The target is an MDMPI C-terminal domain-containing protein from the Thermomonosporaceae, and the sequence used may be just one domain of it. The site is an alanine-rich helix face and the strand beside it. Alanines leave shallow nonpolar patches, while a strand edge offers backbone hydrogen bonds.

Target sequence: MDDGRTPELRLAALAAHLSARRLDVGLDSRGLRVRKAQAKGHVEDTISCRVRPEDGGRLWYFTSGGEPIAPADRVTDAAVFVLGHLAGEGR

Starting nanobody: QVQLVESGGGSVQAGGSLRLSCAASGSISSIIKMGWFRQAPGKEREGVAALLVLDGSTYYANSVKGRFTVSLDNAKNTVYLQMNSLKPEDTALYYCAAITLEILRRTGGLNYGYWGQGTQVTVSA

This is the structural model for those sequences.
């Protein structure tokens, strides 16, 4: 029985989608580290996956600053958000 | 541990079709991504197609888009590569490979850690 609702499996799915978009990814105990190369170094963030009480307790992805990204079953939306988030962090 | 066994290779004339199979066994519930690779004599191994197990997303090398289709039969734990409109340049040894959650936990990265033995595809002009 595949249970795609565990936080770790959802982070792995997001990692695969971000890696397909040429981002550098790594998973550890703190969450999913994602890095984008830039002309002068890189930008990065660590994405977590946890229950969001405000949305009926469903799993969501969050930025390191606690900003909600997307429900964890909307992994493509989350990947697009992360790309935009990292572009904004470049300044 | 995951074992991968490819089958379905063979010889075909240009324009023909073949379907490759990759049967997975062992700790298969941990597979997060499956990929098809190929290596022609004297060339580097190259990625051909891939499938994310959790959501079914697929990816293709530009050289095979529109001609090759990867799919998954969860009930049989088997990934397929349907190869249509074959060309002589598709001649290669084709490999199935897998990324598992355990590899991701251990290494921190998305690395293919399980590989099949390969199945030969030969396309004659």
């Amino acid at each position: 029985m595949d249970d795609g609702r565990t936080p770790e499996l959802r982070l792995a799915a997001l990692a695969a989608h971000l890696s397909a978009r040429r981002l550098d990814v790594g998973l550890d105990s703190r969450g999913l580290r994602v890095r984008k190369a830039q002309a002068k170094g890189h930008v990065e963030d660590t994405i977590s996956c946890r229950v969001r009480p405000e949305d009926g307790g469903r799993l969501w992805y969050f930025t390191s600053g606690g900003e909600p990204i997307a429900p964890a079953d909307r992994v493509t939306d989350a990947a697009v958000f992360v790309l935009g988030h990292l572009a904004g962090e470049g300044r | 541990q995951v074992q991968l066994v490819e089958s379905g290779g063979g010889s075909v004339q240009a324009g023909g079709s073949l379907r490759l199979s990759c049967a997975a066994s062992g700790s298969i519930s941990s597979i997060i991504k499956m990929g098809w690779f190929r290596q022609a004599p004297g060339k580097e191994r190259e990625g051909v197609a891939a499938l994310l197990v959790l959501d079914g997303s697929t990816y293709y090398a530009n050289s095979v888009k529109g001609r090759f289709t990867v799919s998954l039969d969860n009930a049989k734990n088997t990934v397929y590569l349907q190869m249509n409109s074959l060309k002589p340049e598709d001649t290669a040894l084709y490999y199935c490979a897998a990324i598992t959650l355990e590899i991701l936990r251990r290494t921190g990265g998305l690395n293919y850690g399980y590989w099949g033995q390969g199945t030969q595809v030969t396309v004659s002009a």

Numbering is sequential along each chain, with no antibody scheme. All structures and binding effects here were predicted from computer models, not measured.

Initially, the binder's CDR1 and CDR2 lay against the target helix, while CDR3 spanned helix and strand. Each candidate was built on the template, the best design up to that point, and its changes were kept only if it was predicted to bind better.

## Candidate 1: I32L/L101H

Predicted affinity fell sharply after I32L/L101H. In the template, binder I32 in CDR1 rested on target A12, and L101 in CDR3 lay against target E8 and L9. The candidate had no reliable binding arrangement. Histidine's polar ring may have suited that patch less than leucine, though the reshaped side chain at 32 could also have mattered.

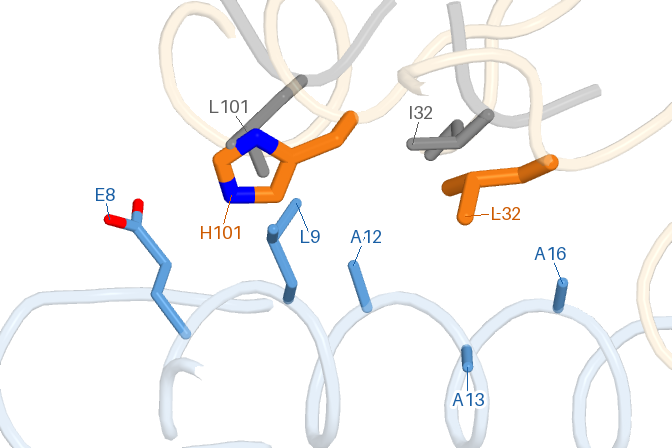
L101H and I32L near target E8, L9 and A12, with old side chains gray, new ones orange and target residues blue. These views use one predicted model apiece and draw its polar contacts as dashes; the text follows the consensus of the predictions, so the two can differ.

## Candidate 2: L52Q/L101W

L52Q/L101W was computed to bind much more weakly than the template. Binder L52 in CDR2 had covered target A16 and H17, and the variant could not be placed with confidence. Glutamine brought an amide to a methyl group and a ring, while tryptophan added considerable bulk at 101. Either could have upset the fit.

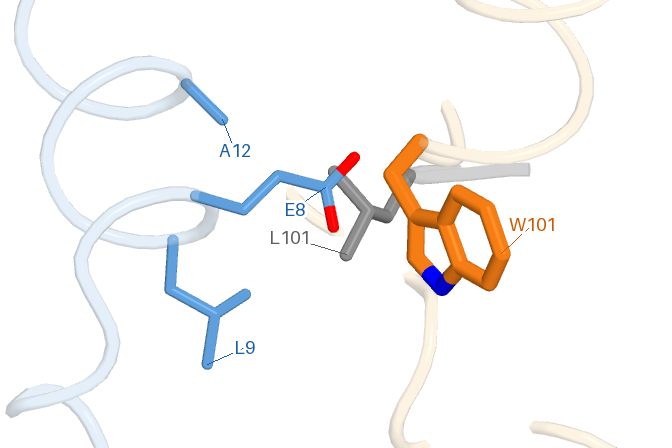
L101W, overlaid on the template's pose, near target E8, L9 and A12.

## Candidate 3: Y59T/R105H

Y59T/R105H seemed to diminish predicted affinity. Binder Y59 had leaned on target A20, and R105 had formed a salt bridge with target E8. No dependable pose emerged. Threonine has less reach than tyrosine, and histidine is shorter than arginine and usually uncharged, so both contacts were plausibly at risk.

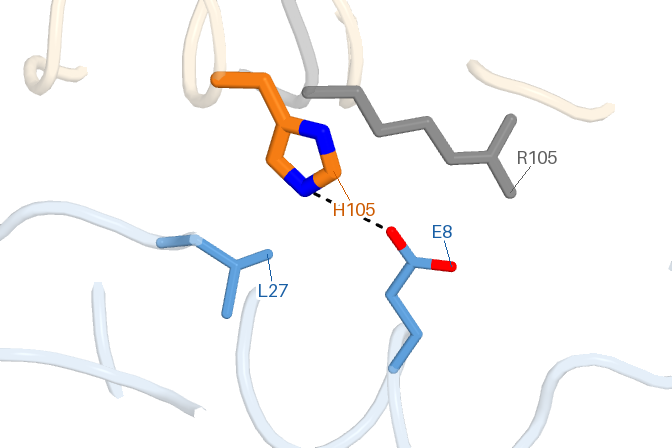
R105H beside target E8 and L27.

## Candidate 4: I32V/S57N

In the models, I32V/S57N probably left the binder holding the target less tightly. Valine removed a carbon from the side chain on target A12, and asparagine enlarged a CDR2 serine that had only grazed target H17. The candidate's position was uncertain, and the contacts did not explain the loss.

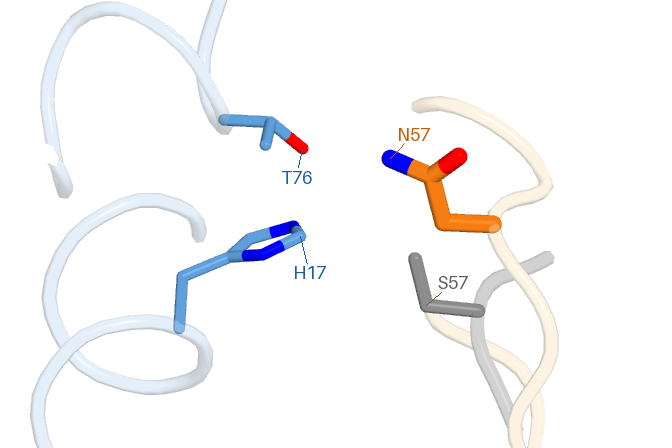
S57N beside target H17 and T76.

## Candidate 5: L104E/L110V

L104E/L110V was predicted to be strongly detrimental to binding. These CDR3 leucines had bridged helix and strand, L104 touching target A12 and L27, and L110 touching A15 and V25. The variant found no convincing pose. Burying a carboxylate among nonpolar groups is costly, making glutamate the likelier problem, though valine also shortened the reach at 110.

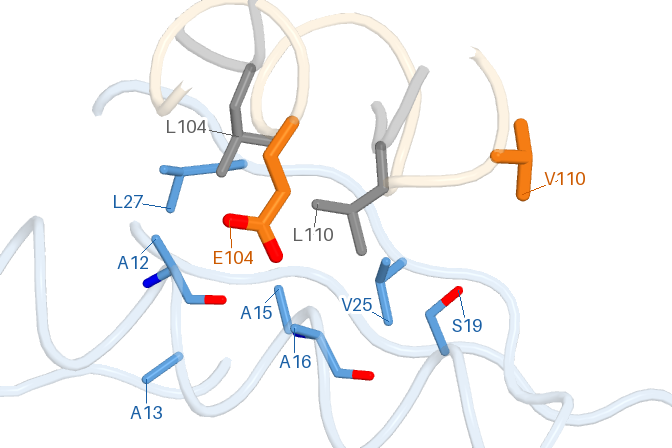
L104E and L110V, overlaid on the template's pose, near target A12, A15, V25 and L27.

## Candidate 6: L101N/L104I

The L101N/L104I pair severely compromised modelled affinity, and the binder's placement became unreliable. Asparagine made the side chain facing target L9 polar. Isoleucine kept 104 nonpolar but moved its branch toward the backbone, perhaps spoiling the fit between target A12 and L27. The two effects could not be separated.

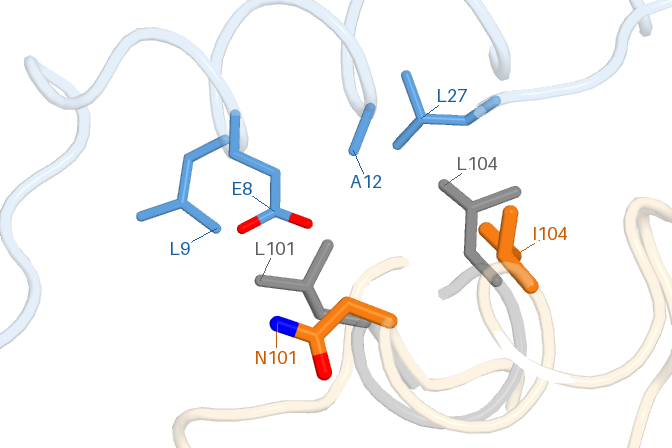
L104I and L101N, overlaid on the template's pose, near target E8, L9, A12 and L27.

## Candidate 7: L101Y/L110S

Expected affinity dropped steeply with L101Y/L110S, and no trustworthy complex formed. Tyrosine put a large ring where leucine had met target E8 and L9, while serine removed most of the hydrocarbon covering target A15 and V25. Crowding at one position and lost packing at the other were both plausible.

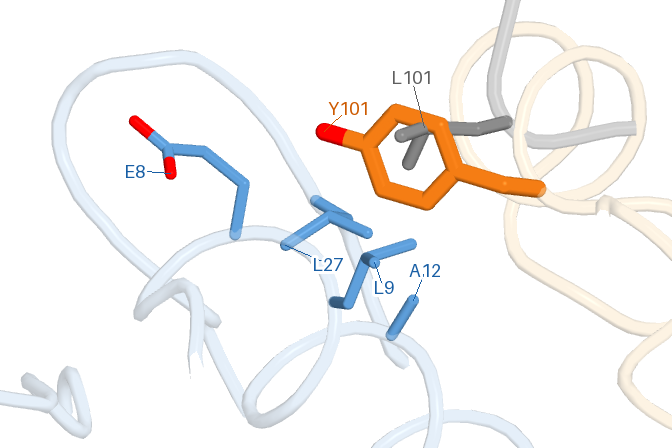
L101Y near target E8, L9, A12 and L27.

## Candidate 8: L52I/G108S

L52I/G108S came out roughly equivalent in predicted binding, so the template stayed. Isoleucine still covered target A16 and H17. Binder G108 in CDR3 had made a backbone hydrogen bond with target L27, whereas serine held no lasting contact, and R105 stopped packing against target E8. Possibly in compensation, binder K33 hydrogen-bonded to target S19, Y59 reached H17, and L104 reached A15.

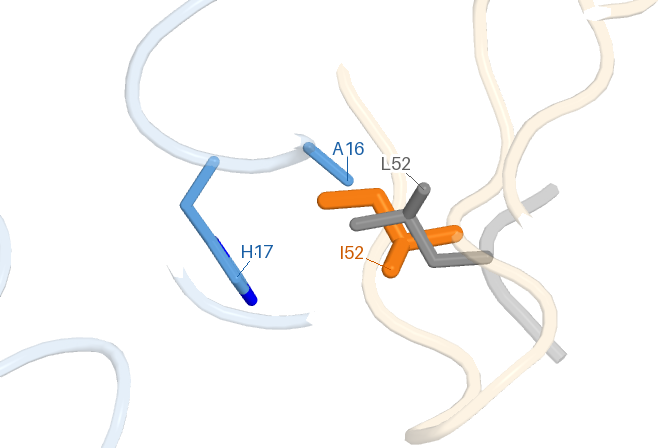
L52I against target A16 and H17.

## Candidate 9: S57R/G108A

S57R/G108A appeared to weaken computed binding, leaving no well-defined pose. Arginine placed a long, positive side chain near target H17, and alanine restricted the backbone that had bonded to target L27. Since serine had been tolerated at 108, the arginine was the more natural suspect, though this remained an inference.

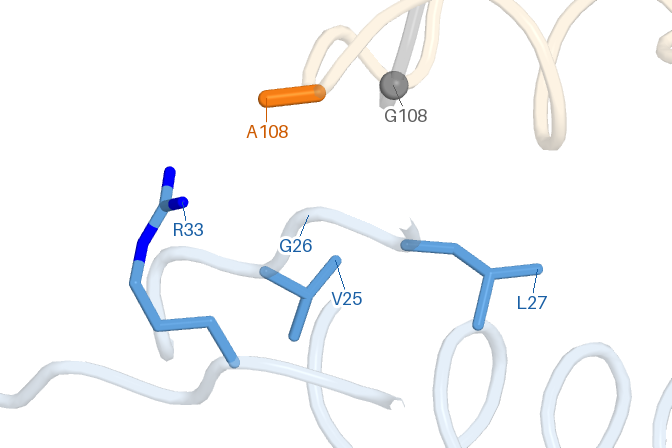
G108A, overlaid on the template's pose, near target V25, G26, L27 and R33.

## Candidate 10: D55E/R105L

D55E/R105L probably loosened binding a great deal, according to the prediction. Binder D55 in CDR2 had hydrogen-bonded to target H17, and glutamate carried the same charge one carbon farther out. Leucine at 105 could not form the salt bridge to target E8. Both polar contacts may have suffered, but no arrangement was reliable enough to check.

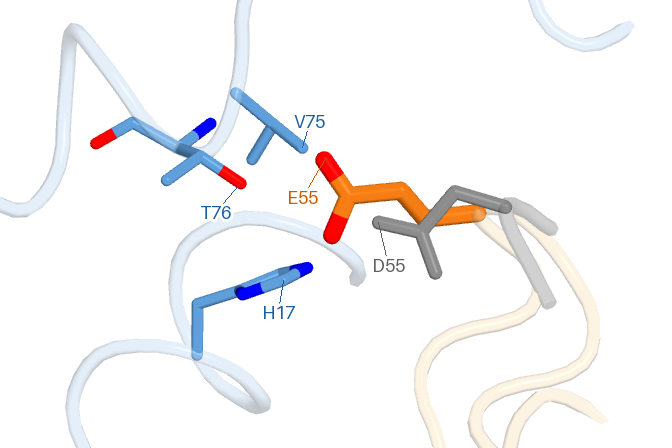
D55E, overlaid on the template's pose, near target H17, V75 and T76.

## Candidate 11: L54D/G108I

L54D/G108I was likely neutral for modelled binding, and was not kept. At 54 in CDR2, aspartate retained leucine's contact with target A13 and added a salt bridge to R10. Isoleucine at 108 spread over target D24, V25, G26, R33 and R35. Binder L104 took over the backbone bond to L27 and gained A15 and V25. However, L101 left target L9 and R105 stopped packing on E8, so gains and losses may have cancelled.

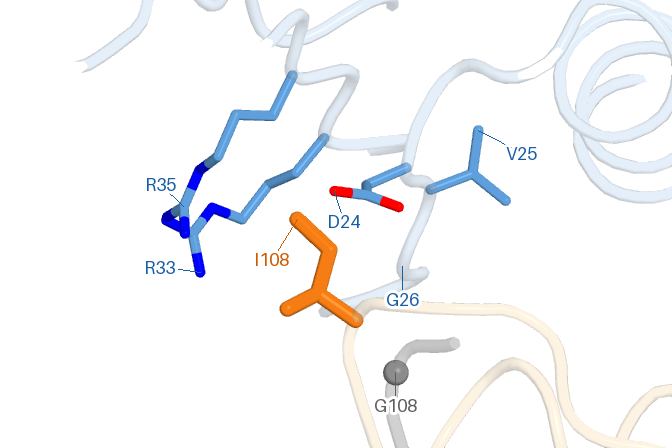
G108I near target D24, V25, G26, R33 and R35, with the old binder overlaid on the new pose.

## Candidate 12: L101Y/L110I

The L101Y/L110I pair greatly reduced predicted affinity and gave no credible pose. Unlike serine, isoleucine preserved a sizeable hydrocarbon for target A15 and V25, yet the outcome matched candidate 7. That cast suspicion on their shared tyrosine at 101, without clearing either replacement at 110.

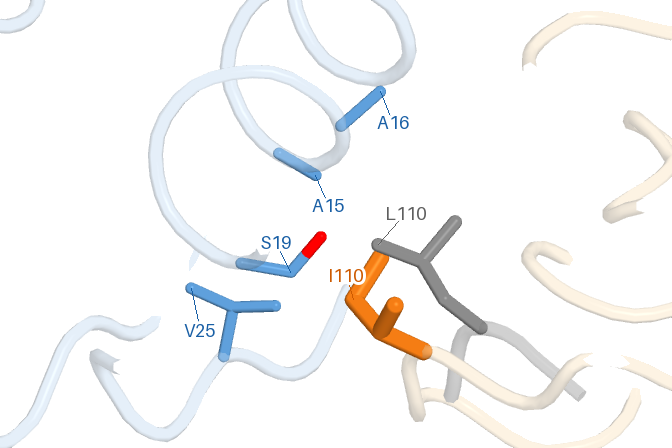
L110I near target A15, A16, S19 and V25.

## Candidate 13: L52F/G109P

Predicted affinity increased with L52F/G109P, and this candidate became the template. Phenylalanine kept the contacts with target A16 and H17, offering a broad, flat face. Binder G109 in CDR3 had merely brushed target V25, but proline packed against A15, S19 and V25, and may have stiffened the loop. Binder L54 also reached target L9, D55 reached V75, and L104 reached A15. Better coverage of nonpolar surface was a reasonable explanation, with neither change isolated.

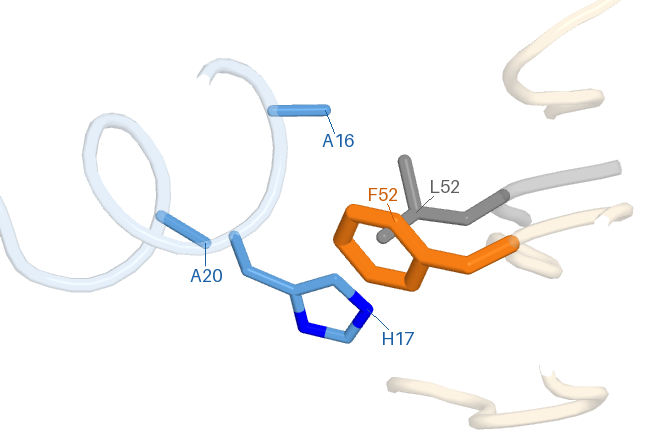
L52F against target A16, H17 and A20.

## Candidate 14: F52T/L101Y

Against the new template, F52T/L101Y was computed to be far weaker, and its position on the target was unresolved. Small, polar threonine replaced the ring over target A16 and H17, presumably covering less. Because L101Y had already appeared in heavy losses, threonine could not be blamed alone.

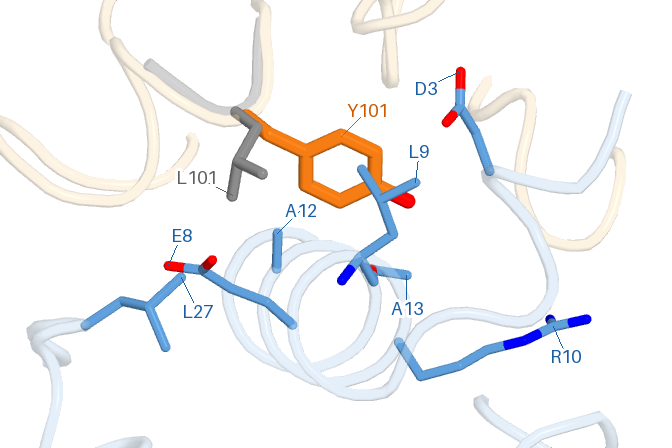
L101Y, overlaid on the template's pose, near target E8, L9, A12 and L27.

## Candidate 15: L104Q/L110F

L104Q/L110F seemed to cut predicted affinity drastically, with no secure pose. Binder L104 had been nestled among target A12, A15 and L27, none of whose side chains could hydrogen-bond with glutamine. L110 only skimmed target S19 in this template, so lost packing at 104 looked the likelier cause, although phenylalanine might have crowded the loop.

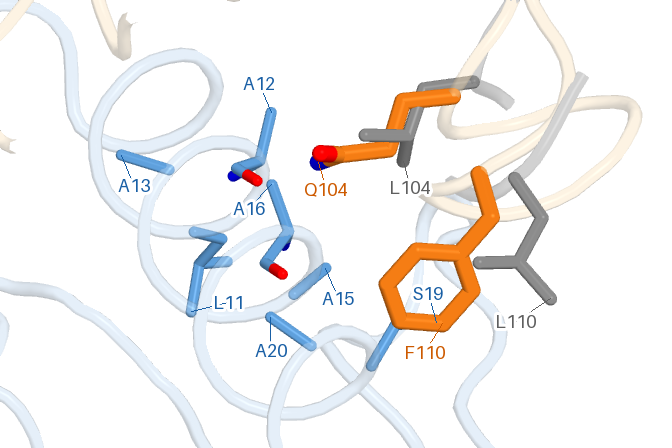
L110F and L104Q, overlaid on the template's pose, near target A12, A15, A16 and S19.

## Candidate 16: I32V/E102D

I32V/E102D probably left the binder gripping much more tightly in the models, and it became the template. Valine only grazed target A12, where isoleucine had packed, and neither acid at 102 in CDR3 touched the target consistently. Instead, the whole binder shifted. F52 gained target A20, while L54 gained A12 and a backbone hydrogen bond to R5. L101 left target E8 and L9, and the R105 salt bridge disappeared.

The shorter side chains may have allowed a better seating, but their own contacts did not explain the gain. I32V had also been part of a predicted loss in candidate 4, so it could not be credited alone.

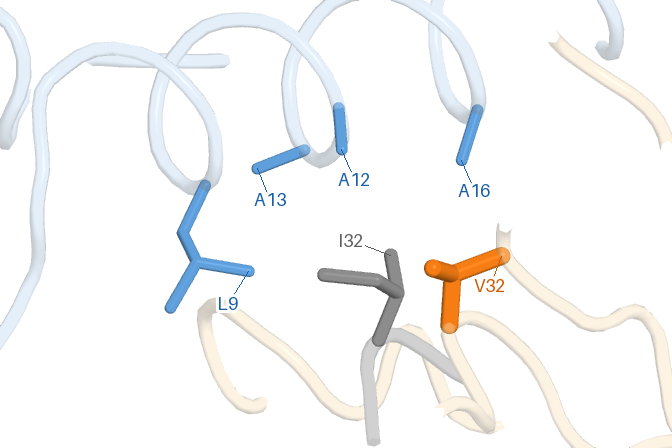
I32V near target L9, A12, A13 and A16.

## Candidate 17: S30D/L110V

S30D/L110V was expected to be detrimental to binding. Binder S30 in CDR1 had made no stable contact, and aspartate formed a salt bridge with target R5. L110 had packed on target S19 and V25, with a backbone hydrogen bond to S19, whereas valine scarcely reached S19. The binder moved, restoring the V32 and L101 contacts but losing F52 on A20 and L54 on R5 and A12. The salt bridge apparently did not repay that rearrangement.

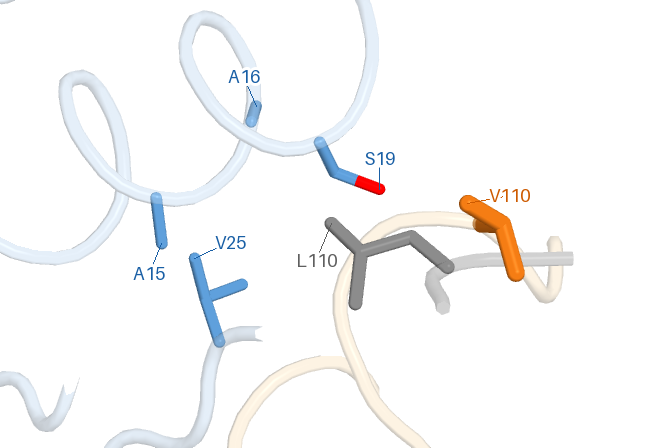
L110V near target A15, A16, S19 and V25.

## Candidate 18: L110V/N111K

The L110V/N111K pair largely spared predicted affinity, and the template stayed. Valine packed on target S19 but lacked leucine's hydrogen bond and V25 contact. Neither residue at 111 in CDR3 engaged the target. Binder R105 regained its salt bridge to E8, perhaps offsetting the packing lost by L104 on L27 and T107 on D24 and V25. Valine's tolerance here suggested that S30D had contributed to the previous loss.

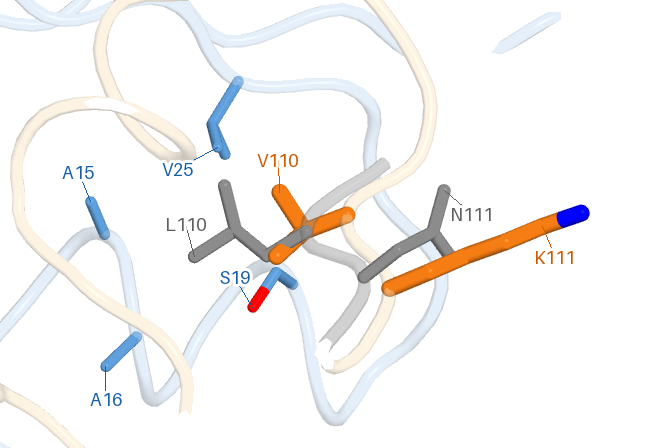
L110V and N111K, with target A15, A16, S19 and V25.

## Candidate 19: T107Q/G108R

Computed affinity decreased with T107Q/G108R. Binder T107 in CDR3 had sat against target D24, V25, R33 and R35, and G108 had made a backbone hydrogen bond with V25. Glutamine held no persistent contact, and arginine came close to the like-charged target R33. The binder shifted, recovering contacts with E8 but losing L54 on R5 and A12 and D55's packing on H17. Repulsion and lost strand contacts probably both contributed.

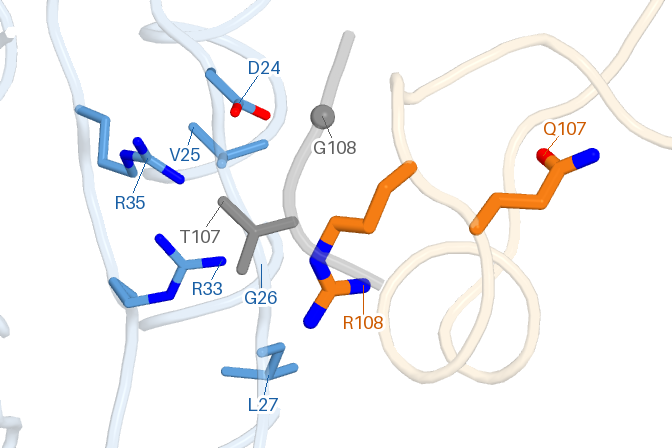
G108R and T107Q near target D24, V25, R33 and R35.

## What the predictions favor

The best design was candidate 16, carrying I32V/L52F/E102D/G109P. It was predicted to bind far better than the start, with moderate confidence in its interface.

Final sequence: QVQLVESGGGSVQAGGSLRLSCAASGSISSIVKMGWFRQAPGKEREGVAALFVLDGSTYYANSVKGRFTVSLDNAKNTVYLQMNSLKPEDTALYYCAAITLDILRRTGPLNYGYWGQGTQVTVSA

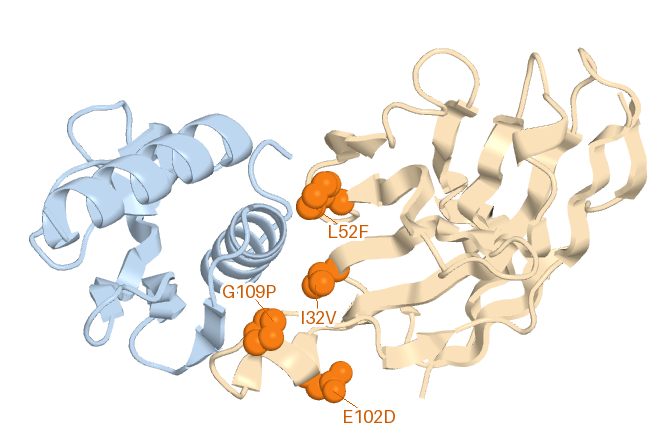
The final complex, with the target pale blue, the binder pale orange and side chains differing from the start as orange spheres.

Because changes came in pairs, these preferences are inferences. On the helix, the predictions favored nonpolar cover for the target's alanines: binder F52 over A16, H17 and A20, and L54 over A12 and A13, with a backbone hydrogen bond to R5. Target H17 took hydrogen bonds from the short polar binder residues D55 and S57.

Along the strand, they favored leucine at binder 104, packing on target A12, A15, V25 and L27, and compact T107 against D24, V25, R33 and R35. The backbones of L104 and G108 bonded to target L27 and V25. L110 linked S19 and V25, though valine was tolerated in one pairing.

The predictions argued against polar side chains at binder 52 or 104, larger ones at 55 or 57, and positive charge beside target R33. Leucine was also the safest choice at 101, since every replacement accompanied a large predicted loss, although its target contacts were eventually given up. New salt bridges alone were no sign of progress, and the best predicted binding came with close packing across the helix and backbone hydrogen bonds along the strand.